# A nanobody against C-factor, one substitution at a time

The target was C-factor from Betaproteobacteria bacterium HGW-Betaproteobacteria-2.

Target sequence: MVDNLLHSIDEDAIDILINNAGIYGERSIFGNVSSNDWQKVFHVNVIAPMMLTQTLVHKIAASRERKIIFMTSKMGSIEDNQRGGSYVYRSSKAALNAVGKSLSIDLLHQHIKVALLHPGWVKTDMGGKDAPLDVVTSVSGLINVIDRLKENQSGHFLNYAGTVIPW

Starting nanobody (the binder), numbered sequentially along the chain: EVQLVESGGGLVQPGGSLRLSCTTSTSLNDLVDVGWYRQAPGKQRELVASIFGSGRIDYADSMKGRFTISRDNARNTVFLEMNNLTTEDTAVYYCNAGRDYGNYGPVDYWGQGTQVTVSS

A model of the two together, with the target as the first chain:
């Protein structure tokens, strides 16, 4: 996460912070979910992004773009959840959504825009599963959503195409 | 891409035992888990057992200690030892592995399957 954009950004101001790191964790079934795994996943997916954001917020506020992006997942949507399971991952992304929403409210007076973005089901080195989306389409869509992000879209949960995902 | 090759299936009498093997094309340490699923004719594919990179193990409730999953990291192989088999264990057994792609979730890889037939 820290290695993504920070090494290429002016130390005085940061236009866009993208919290891109994430892990799924173990694919445990009910009855065998690991507390240690859960703690690790929450650290990576929720705590670290929040701590990094706190560290850098003054540089974001000093910039022109003033954007904070959290890479989340449609699996974090409580309303969309029909399959159950995946307790660790789903809860971590729902928690990240909550963090991003609160930040969007608390940082609005500094004109900082916050978005929670789902990258889509992408065909990467994923072995050709039912992933209908190629990486270029996902990344291009995410770039467009980020570029066009206005204050009235702050605090929204969006896919790569800019479509609102229910909480 | 991860390739999975199953072996060890076959015909066995009720009460008998079989050992299935699944060899992966990548290190087991690069995978979230490797496990076994089975599909009997006309039924949905169901989990049998899975072993995580941590060494933790999931067993489906119905396996009740008759099946044991284990791994050999040096050989990139996961084993399923199946004991006290009944005709209800007749199915195609598939190896499955997961790889963690973070915000895209885990990705499944499947073997071709190996037939287990329990018949007197």
């Amino acid at each position: 996460m820290v290695d993504n954009l920070l090494h290429s950004i002016d130390e005085d101001a940061i236009d866009i912070l993208i919290n891109n790191a994430g892990i799924y964790g173990e694919r445990s079934i009910f009855g065998n979910v690991s507390s240690n795994d859960w703690q690790k996943v929450f650290h990576v997916n929720v705590i670290a992004p929040m701590m990094l954001t706190q560290t850098l917020v003054h540089k974001i506020a000093a910039s022109r773009e003033r954007k904070i992006i959290f890479m989340t997942s449609k699996m974090g949507s409580i309303e969309d959840n029909q399959r159950g399971g995946s307790y660790v991952y789903r809860s971590s992304k729902a928690a990240l959504n909550a963090v991003g929403k609160s930040l969007s409210i608390d940082l609005l007076h500094q004109h900082i825009k916050v978005a929670l973005l789902h990258p889509g089901w992408v065909k990467t080195d994923m072995g050709g599963k039912d992933a209908p989306l190629d990486v270029v389409t996902s990344v291009s869509g995410l770039i467009n959503v980020i570029d066009r992000l206005k204050e009235n879209q702050s605090g929204h949960f969006l896919n790569y195409a800019g479509t609102v995902i229910p909480w | 891409e991860v390739q999975l090759v199953e072996s060890g299936g076959g015909l066995v009498q009720p009460g008998g035992s079989l050992r299935l093997s699944c060899t992966t094309s990548t290190s087991l340490n690069d995978l979230v888990d490797v496990g076994w699923y089975r599909q009997a004719p006309g039924k949905q594919r169901e989990l049998v057992a899975s072993i995580f990179g941590s060494g933790r193990i999931d067993y489906a409730d119905s396996m009740k200690g008759r099946f044991t999953i284990s791994r050999d990291n040096a050989r990139n192989t996961v084993f399923l030892e199946m004991n006290n088999l009944t005709t209800e264990d007749t199915a195609v057994y598939y190896c499955n592995a997961g790889r963690d792609y973070g915000n895209y979730g885990p990705v499944d890889y499947w073997g071709q399957g190996t037939q287990v037939t329990v018949s007197s």

Nothing was measured at the bench: all structures and effects on binding are a model's predictions.

## CDR3 at positions 106 and 101

The first mutant, P106T, came out ahead of the starting design in the prediction. The binder's Pro106 had rested against the target's Tyr24 and Arg27, and threonine kept the same neighbors, while the binder's Asp100 lost a hydrogen bond to the backbone of target Gly25. These contacts do not explain the gain, though removing proline's rigid ring may have let CDR3 settle more comfortably. P106T was carried forward in the best design so far.

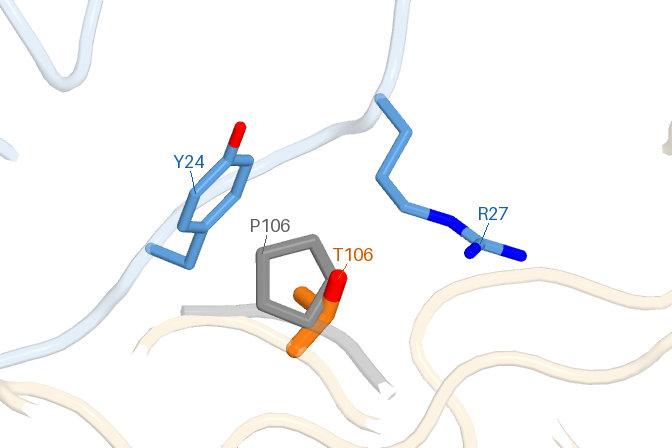
P106T beside the target's Tyr24 and Arg27, with the old side chain in gray, the new one in orange and target residues in blue. Only one of the repeated predictions is pictured each time, with dashes for its possible hydrogen bonds; the discussion ignores those that don't recur across predictions.

Y101K ranked far worse than the best design so far and was dropped. The binder's Tyr101 had no consistent partner on the target, yet with lysine there the model could not place the nanobody reliably. No lost contact accounts for this. Perhaps the position suited an aromatic ring better than a flexible, charged chain.

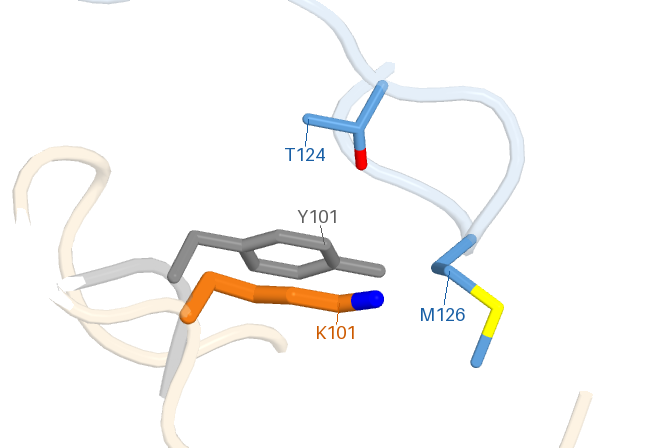
Position 101 in Y101K, with the target's Thr124 and Met126.

## Between CDR2 and the tip of CDR3

With R56S, the nanobody was much less likely to bind, by the model. The binder's Arg56 had formed a salt bridge with the target's Glu26, hydrogen-bonded to the side chain and backbone of Asn32, and leaned on Ser34. The mutant had no dependable binding position, probably because serine lacks both the charge and the reach for that work. Arginine stayed.

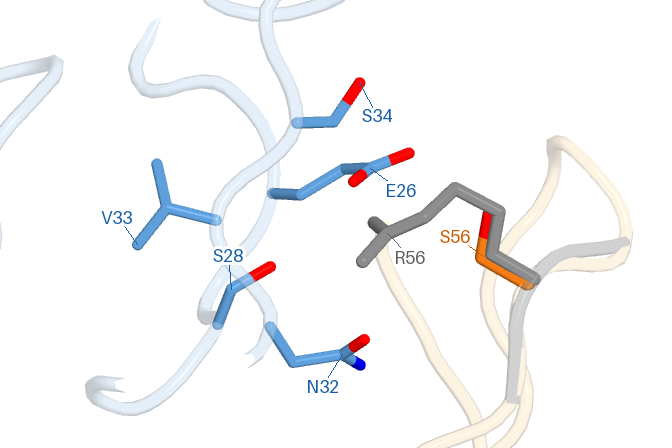
R56S laid onto the earlier design's pose, near the target's Glu26, Asn32 and Ser34.

Y104F ranked about level with the best design so far and was not adopted. The binder's Tyr104 had lain against the target's Pro119, Gly120, Trp121 and Val122, with a hydrogen bond to Ser138. Phenylalanine, which lacks the hydroxyl, lost that bond but kept contact with Pro119 and Val122. The ring against this nonpolar patch therefore seemed to matter more than the hydroxyl.

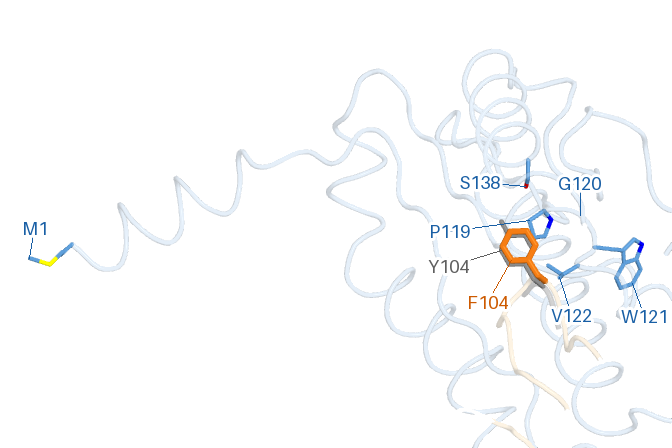
Y104F among the target's Pro119, Gly120, Trp121, Val122 and Ser138.

F52I fell far behind in the prediction, so phenylalanine was retained. In CDR2, the binder's Phe52 had covered the target's Glu26, Arg27 and Ser28, whereas isoleucine left the model unsure how the proteins fit together. Both side chains are hydrophobic, which suggests that shape counted: a broad, flat ring can lie along a loop as a branched side chain cannot.

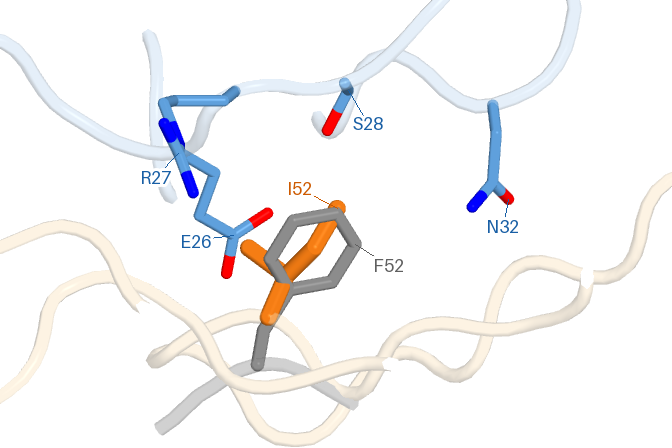
F52I superimposed on the earlier design's pose, beside the target's Glu26, Arg27 and Ser28.

N103V was expected to hurt badly and was set aside. The binder's Asn103 had hydrogen-bonded to the target's Lys93 and the backbone of Asn20, touched Met71 and Pro119, and used its own backbone to bond with Tyr89. No trustworthy complex emerged with valine. It is close to asparagine in size but has no side-chain donor or acceptor, so it probably left polar partners on the target unsatisfied.

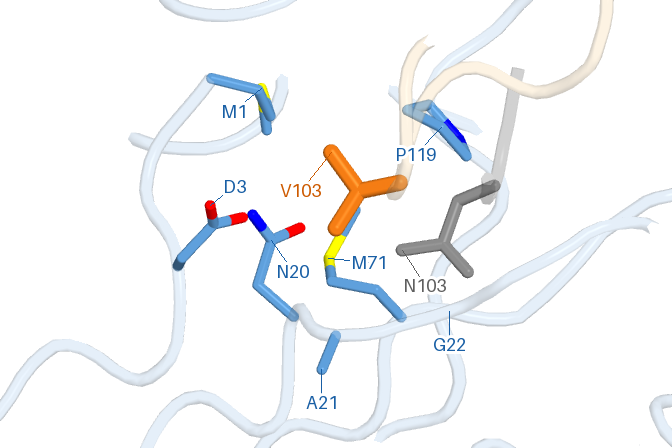
N103V laid onto the earlier design's pose, with the target's Asn20, Met71 and Pro119.

## CDR1 and the flanks of CDR3

D33P ranked much worse and went no further. In CDR1, the binder's Asp33 had made a salt bridge with the target's Arg27, and with proline the nanobody's placement became uncertain. Losing the charge pair is a plausible cause. Proline also restricts the backbone and removes its amide hydrogen, however, and this mutant could not separate those effects.

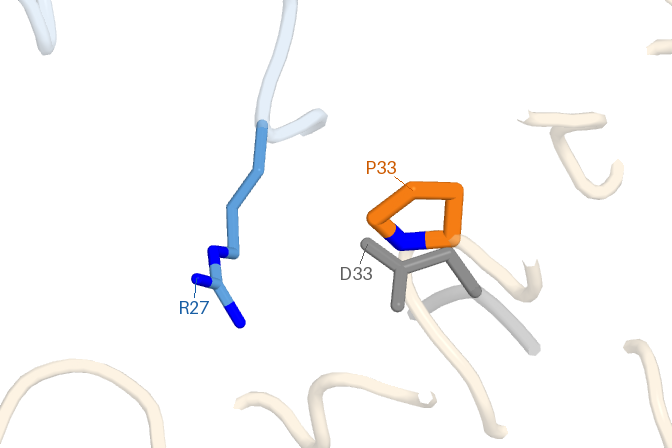
D33P next to the target's Arg27.

The model judged D100Y far less likely to bind than the best design so far. The binder's Asp100 had nestled against the target's Ile23 and Tyr24 and hydrogen-bonded to the Tyr24 backbone. Tyrosine gave no convincing arrangement of the pair, perhaps because a bulky ring could not fit where a short polar side chain had approached the main chain. Aspartate remained.

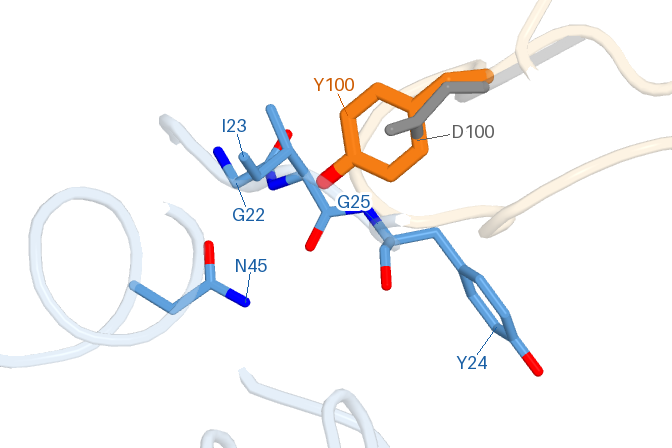
D100Y placed on the earlier design's pose, beside the target's Ile23, Tyr24 and Gly25.

Y109L came out behind in the prediction, plainly though not drastically, and was discarded. The binder's Tyr109 had rested on the target's Met126, and the leucine mutant could not be positioned with confidence. Aromatic rings often pair well with methionine, and leucine may have offered too little surface to stand in for one.

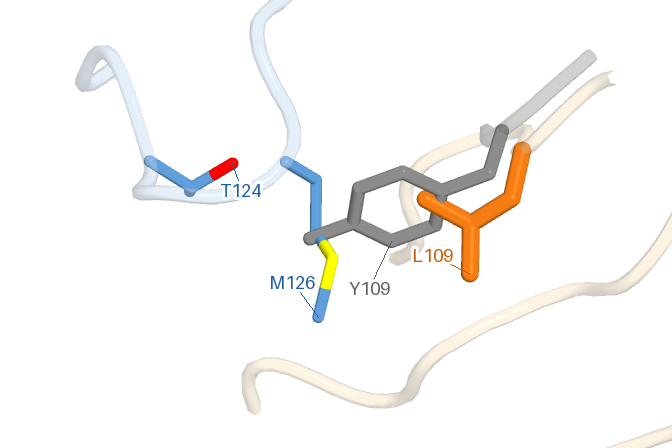
Y109L near the target's Thr124 and Met126.

## Along the CDR3 loop

Y101W was expected to help, and it became the best design so far, joining P106T. Where the binder's Tyr101 had lacked a steady contact, tryptophan reached the target's Val122, Thr124 and Val135. The hydrogen bond from binder Asp100 to the backbone of target Gly25 also returned. The larger ring probably covered a mostly nonpolar surface that tyrosine had not held, a reading that also fits the poor showing of lysine.

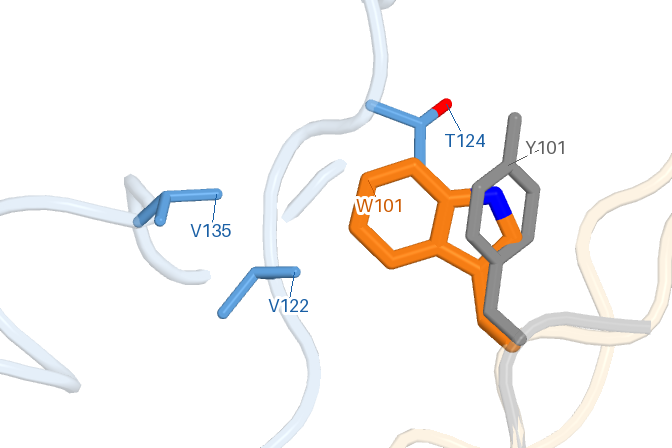
Y101W with the target's Val122, Thr124 and Val135.

G105P ranked far below this new best design and was rejected. The binder's Gly105 had only grazed the target's Tyr24 and Tyr89, yet proline left no reliable model of the complex. Such light contacts hardly explain so large an effect. Glycine may have allowed a bend that proline cannot make, or there may have been no room for the ring.

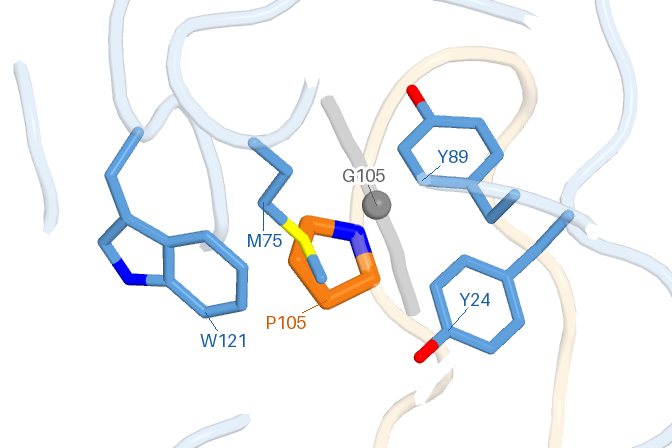
G105P near the target's Tyr24, Met75, Tyr89 and Trp121.

T106R made no clear difference to the prediction, so threonine stayed. The binder's Thr106 had touched the target's Tyr24 and Arg27. Arginine kept the Tyr24 contact but brought a positive charge close to Arg27. Hydrogen bonds also disappeared from binder Asn96 to target Arg27, and from the backbone of binder Ile57 to target Asn32. The contacts leave it unclear why this cost so little, but the result fits the idea that leaving proline behind mattered more than which side chain replaced it.

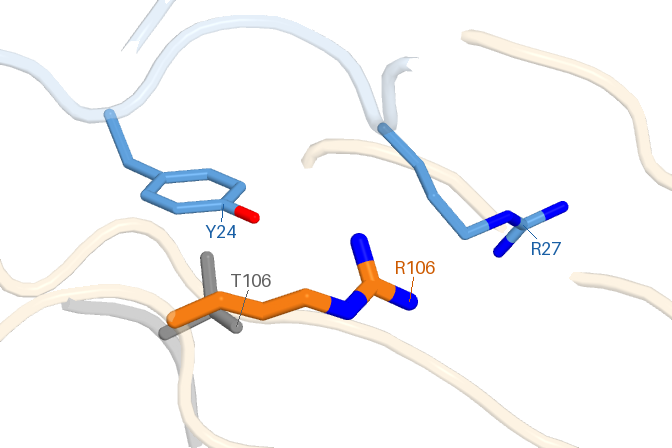
T106R beside the target's Tyr24 and Arg27.

## CDR2 around the target's Glu26

R56T was expected to hurt severely and was not kept. The binder's Arg56 had still been bridging the target's Glu26 and Asn32 while touching Ser34, and threonine, like serine, left the binding position unresolved. Together these mutants suggested that a small hydroxyl side chain could not replace a long, positive one that serves several partners at once.

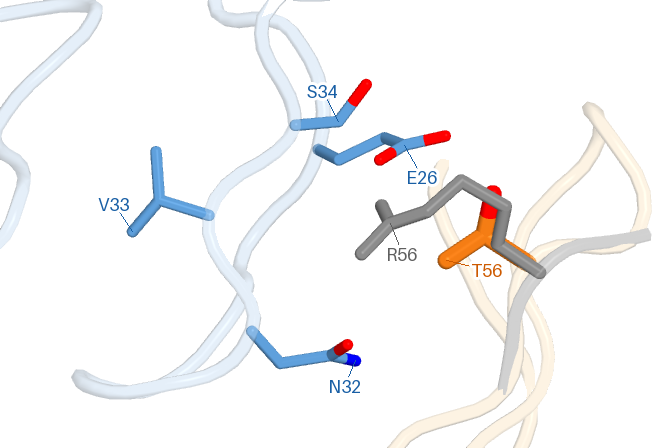
R56T laid onto the earlier design's pose, with the target's Glu26, Asn32, Val33 and Ser34.

S54N also landed far behind in the prediction, leaving serine in place. The binder's Ser54 had hydrogen-bonded to the target's Glu26, but with asparagine the model found no arrangement it could trust. Asparagine can donate hydrogen bonds too, so the trouble was probably its greater size or different geometry in the CDR2 turn.

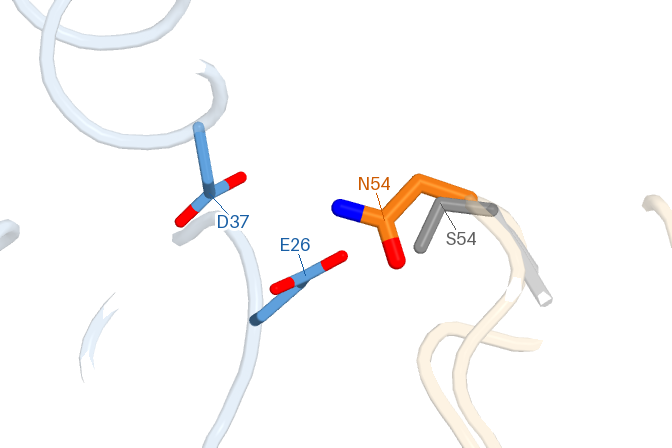
S54N superimposed on the earlier design's pose, near the target's Glu26 and Asp37.

## Glycines at the base and tip of CDR3

G98A ranked better and was carried forward alongside P106T and Y101W as the best design so far. The binder's Gly98 had only brushed the target's Arg27, and alanine did the same, so the contacts offer no explanation. Alanine narrows the range of backbone shapes and may have steadied the base of the loop.

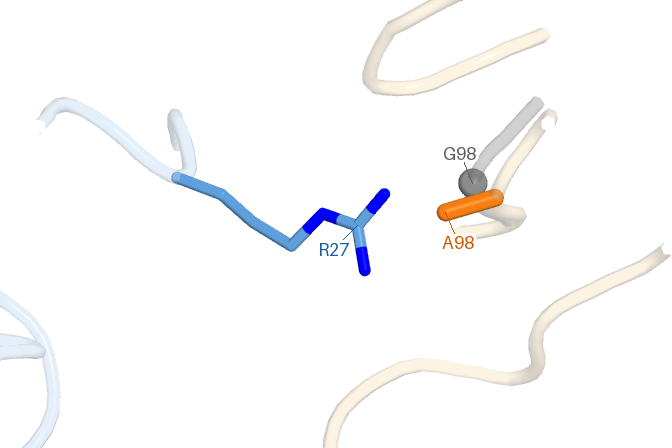
G98A near the target's Arg27.

G102P made binding much less likely, by the model, and glycine was retained. The backbone of the binder's Gly102 had hydrogen-bonded to the target's Tyr89, whereas the proline mutant had no well-defined place on the target. Proline cannot donate a backbone hydrogen bond and limits how the chain turns. Either change could have upset this part of the loop, including the neighboring Asn103.

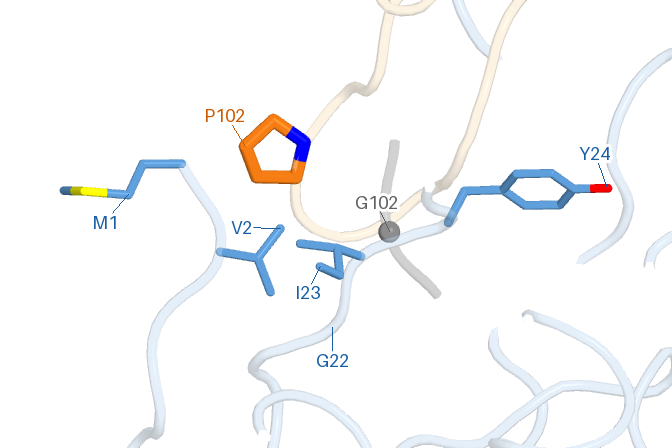
G102P laid onto the earlier design's pose, with the target's Gly22, Ile23 and Tyr24.

## The assembled interface

The best design overall was G98A+Y101W+P106T. It ranked far better than the starting nanobody, and its predicted interface was moderately confident.

Final sequence: EVQLVESGGGLVQPGGSLRLSCTTSTSLNDLVDVGWYRQAPGKQRELVASIFGSGRIDYADSMKGRFTISRDNARNTVFLEMNNLTTEDTAVYYCNAARDWGNYGTVDYWGQGTQVTVSS

Some contacts had shifted along the way. In this complex the binder's Trp101 and Val107 lay against the target's Pro132, binder Tyr109 met target Asp130, and the binder's framework residue Trp110 covered target Met126. The exact partners of the rings at 101 and 109 are therefore uncertain.

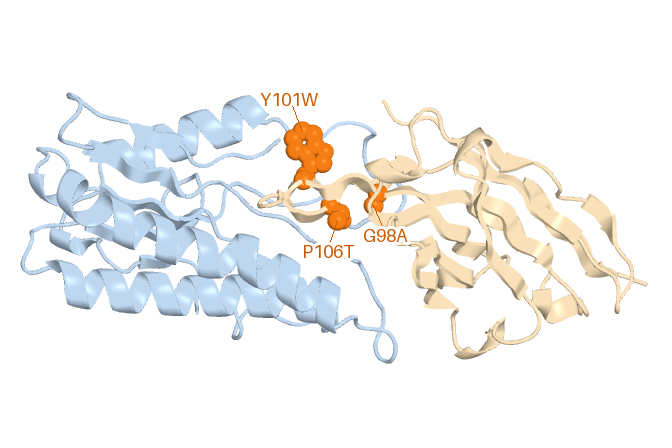
The whole final complex, with the target in pale blue, the binder in pale orange and the side chains that differ from the start as orange spheres.

## What C-factor wants from a binder

The predictions favor a close polar and aromatic match to the target's loop from Ile23 to Ser34. On the binder, that means a long positive side chain at Arg56 for Glu26 and Asn32, a small hydrogen-bond donor at Ser54, a flat ring at Phe52, and a short polar Asp100 against the target's backbone. Target Arg27 is met by the binder's Asp33, Asp108 and Asn96, and target Ile29 and Asn32 by binder Asp58. Of these partners, only Asp33 was varied.

Further along the binder's CDR3, the predictions favor Asn103 for its hydrogen bonds to the target's Asn20 and Lys93. They also favor aromatic rings: tryptophan at 101, tyrosine or phenylalanine at 104 against target Pro119 and Val122, and tyrosine over leucine at 109. Loop shape appears to count as well, with alanine preferred at 98, glycine kept at 102 and 105, and threonine or arginine at 106.

By the model, the binder substitutions to avoid are proline at 33, 102, 105 or 106, lysine at 101, a short side chain at 56, added bulk at 54 or 100, and a branched nonpolar residue in place of Phe52 or Asn103.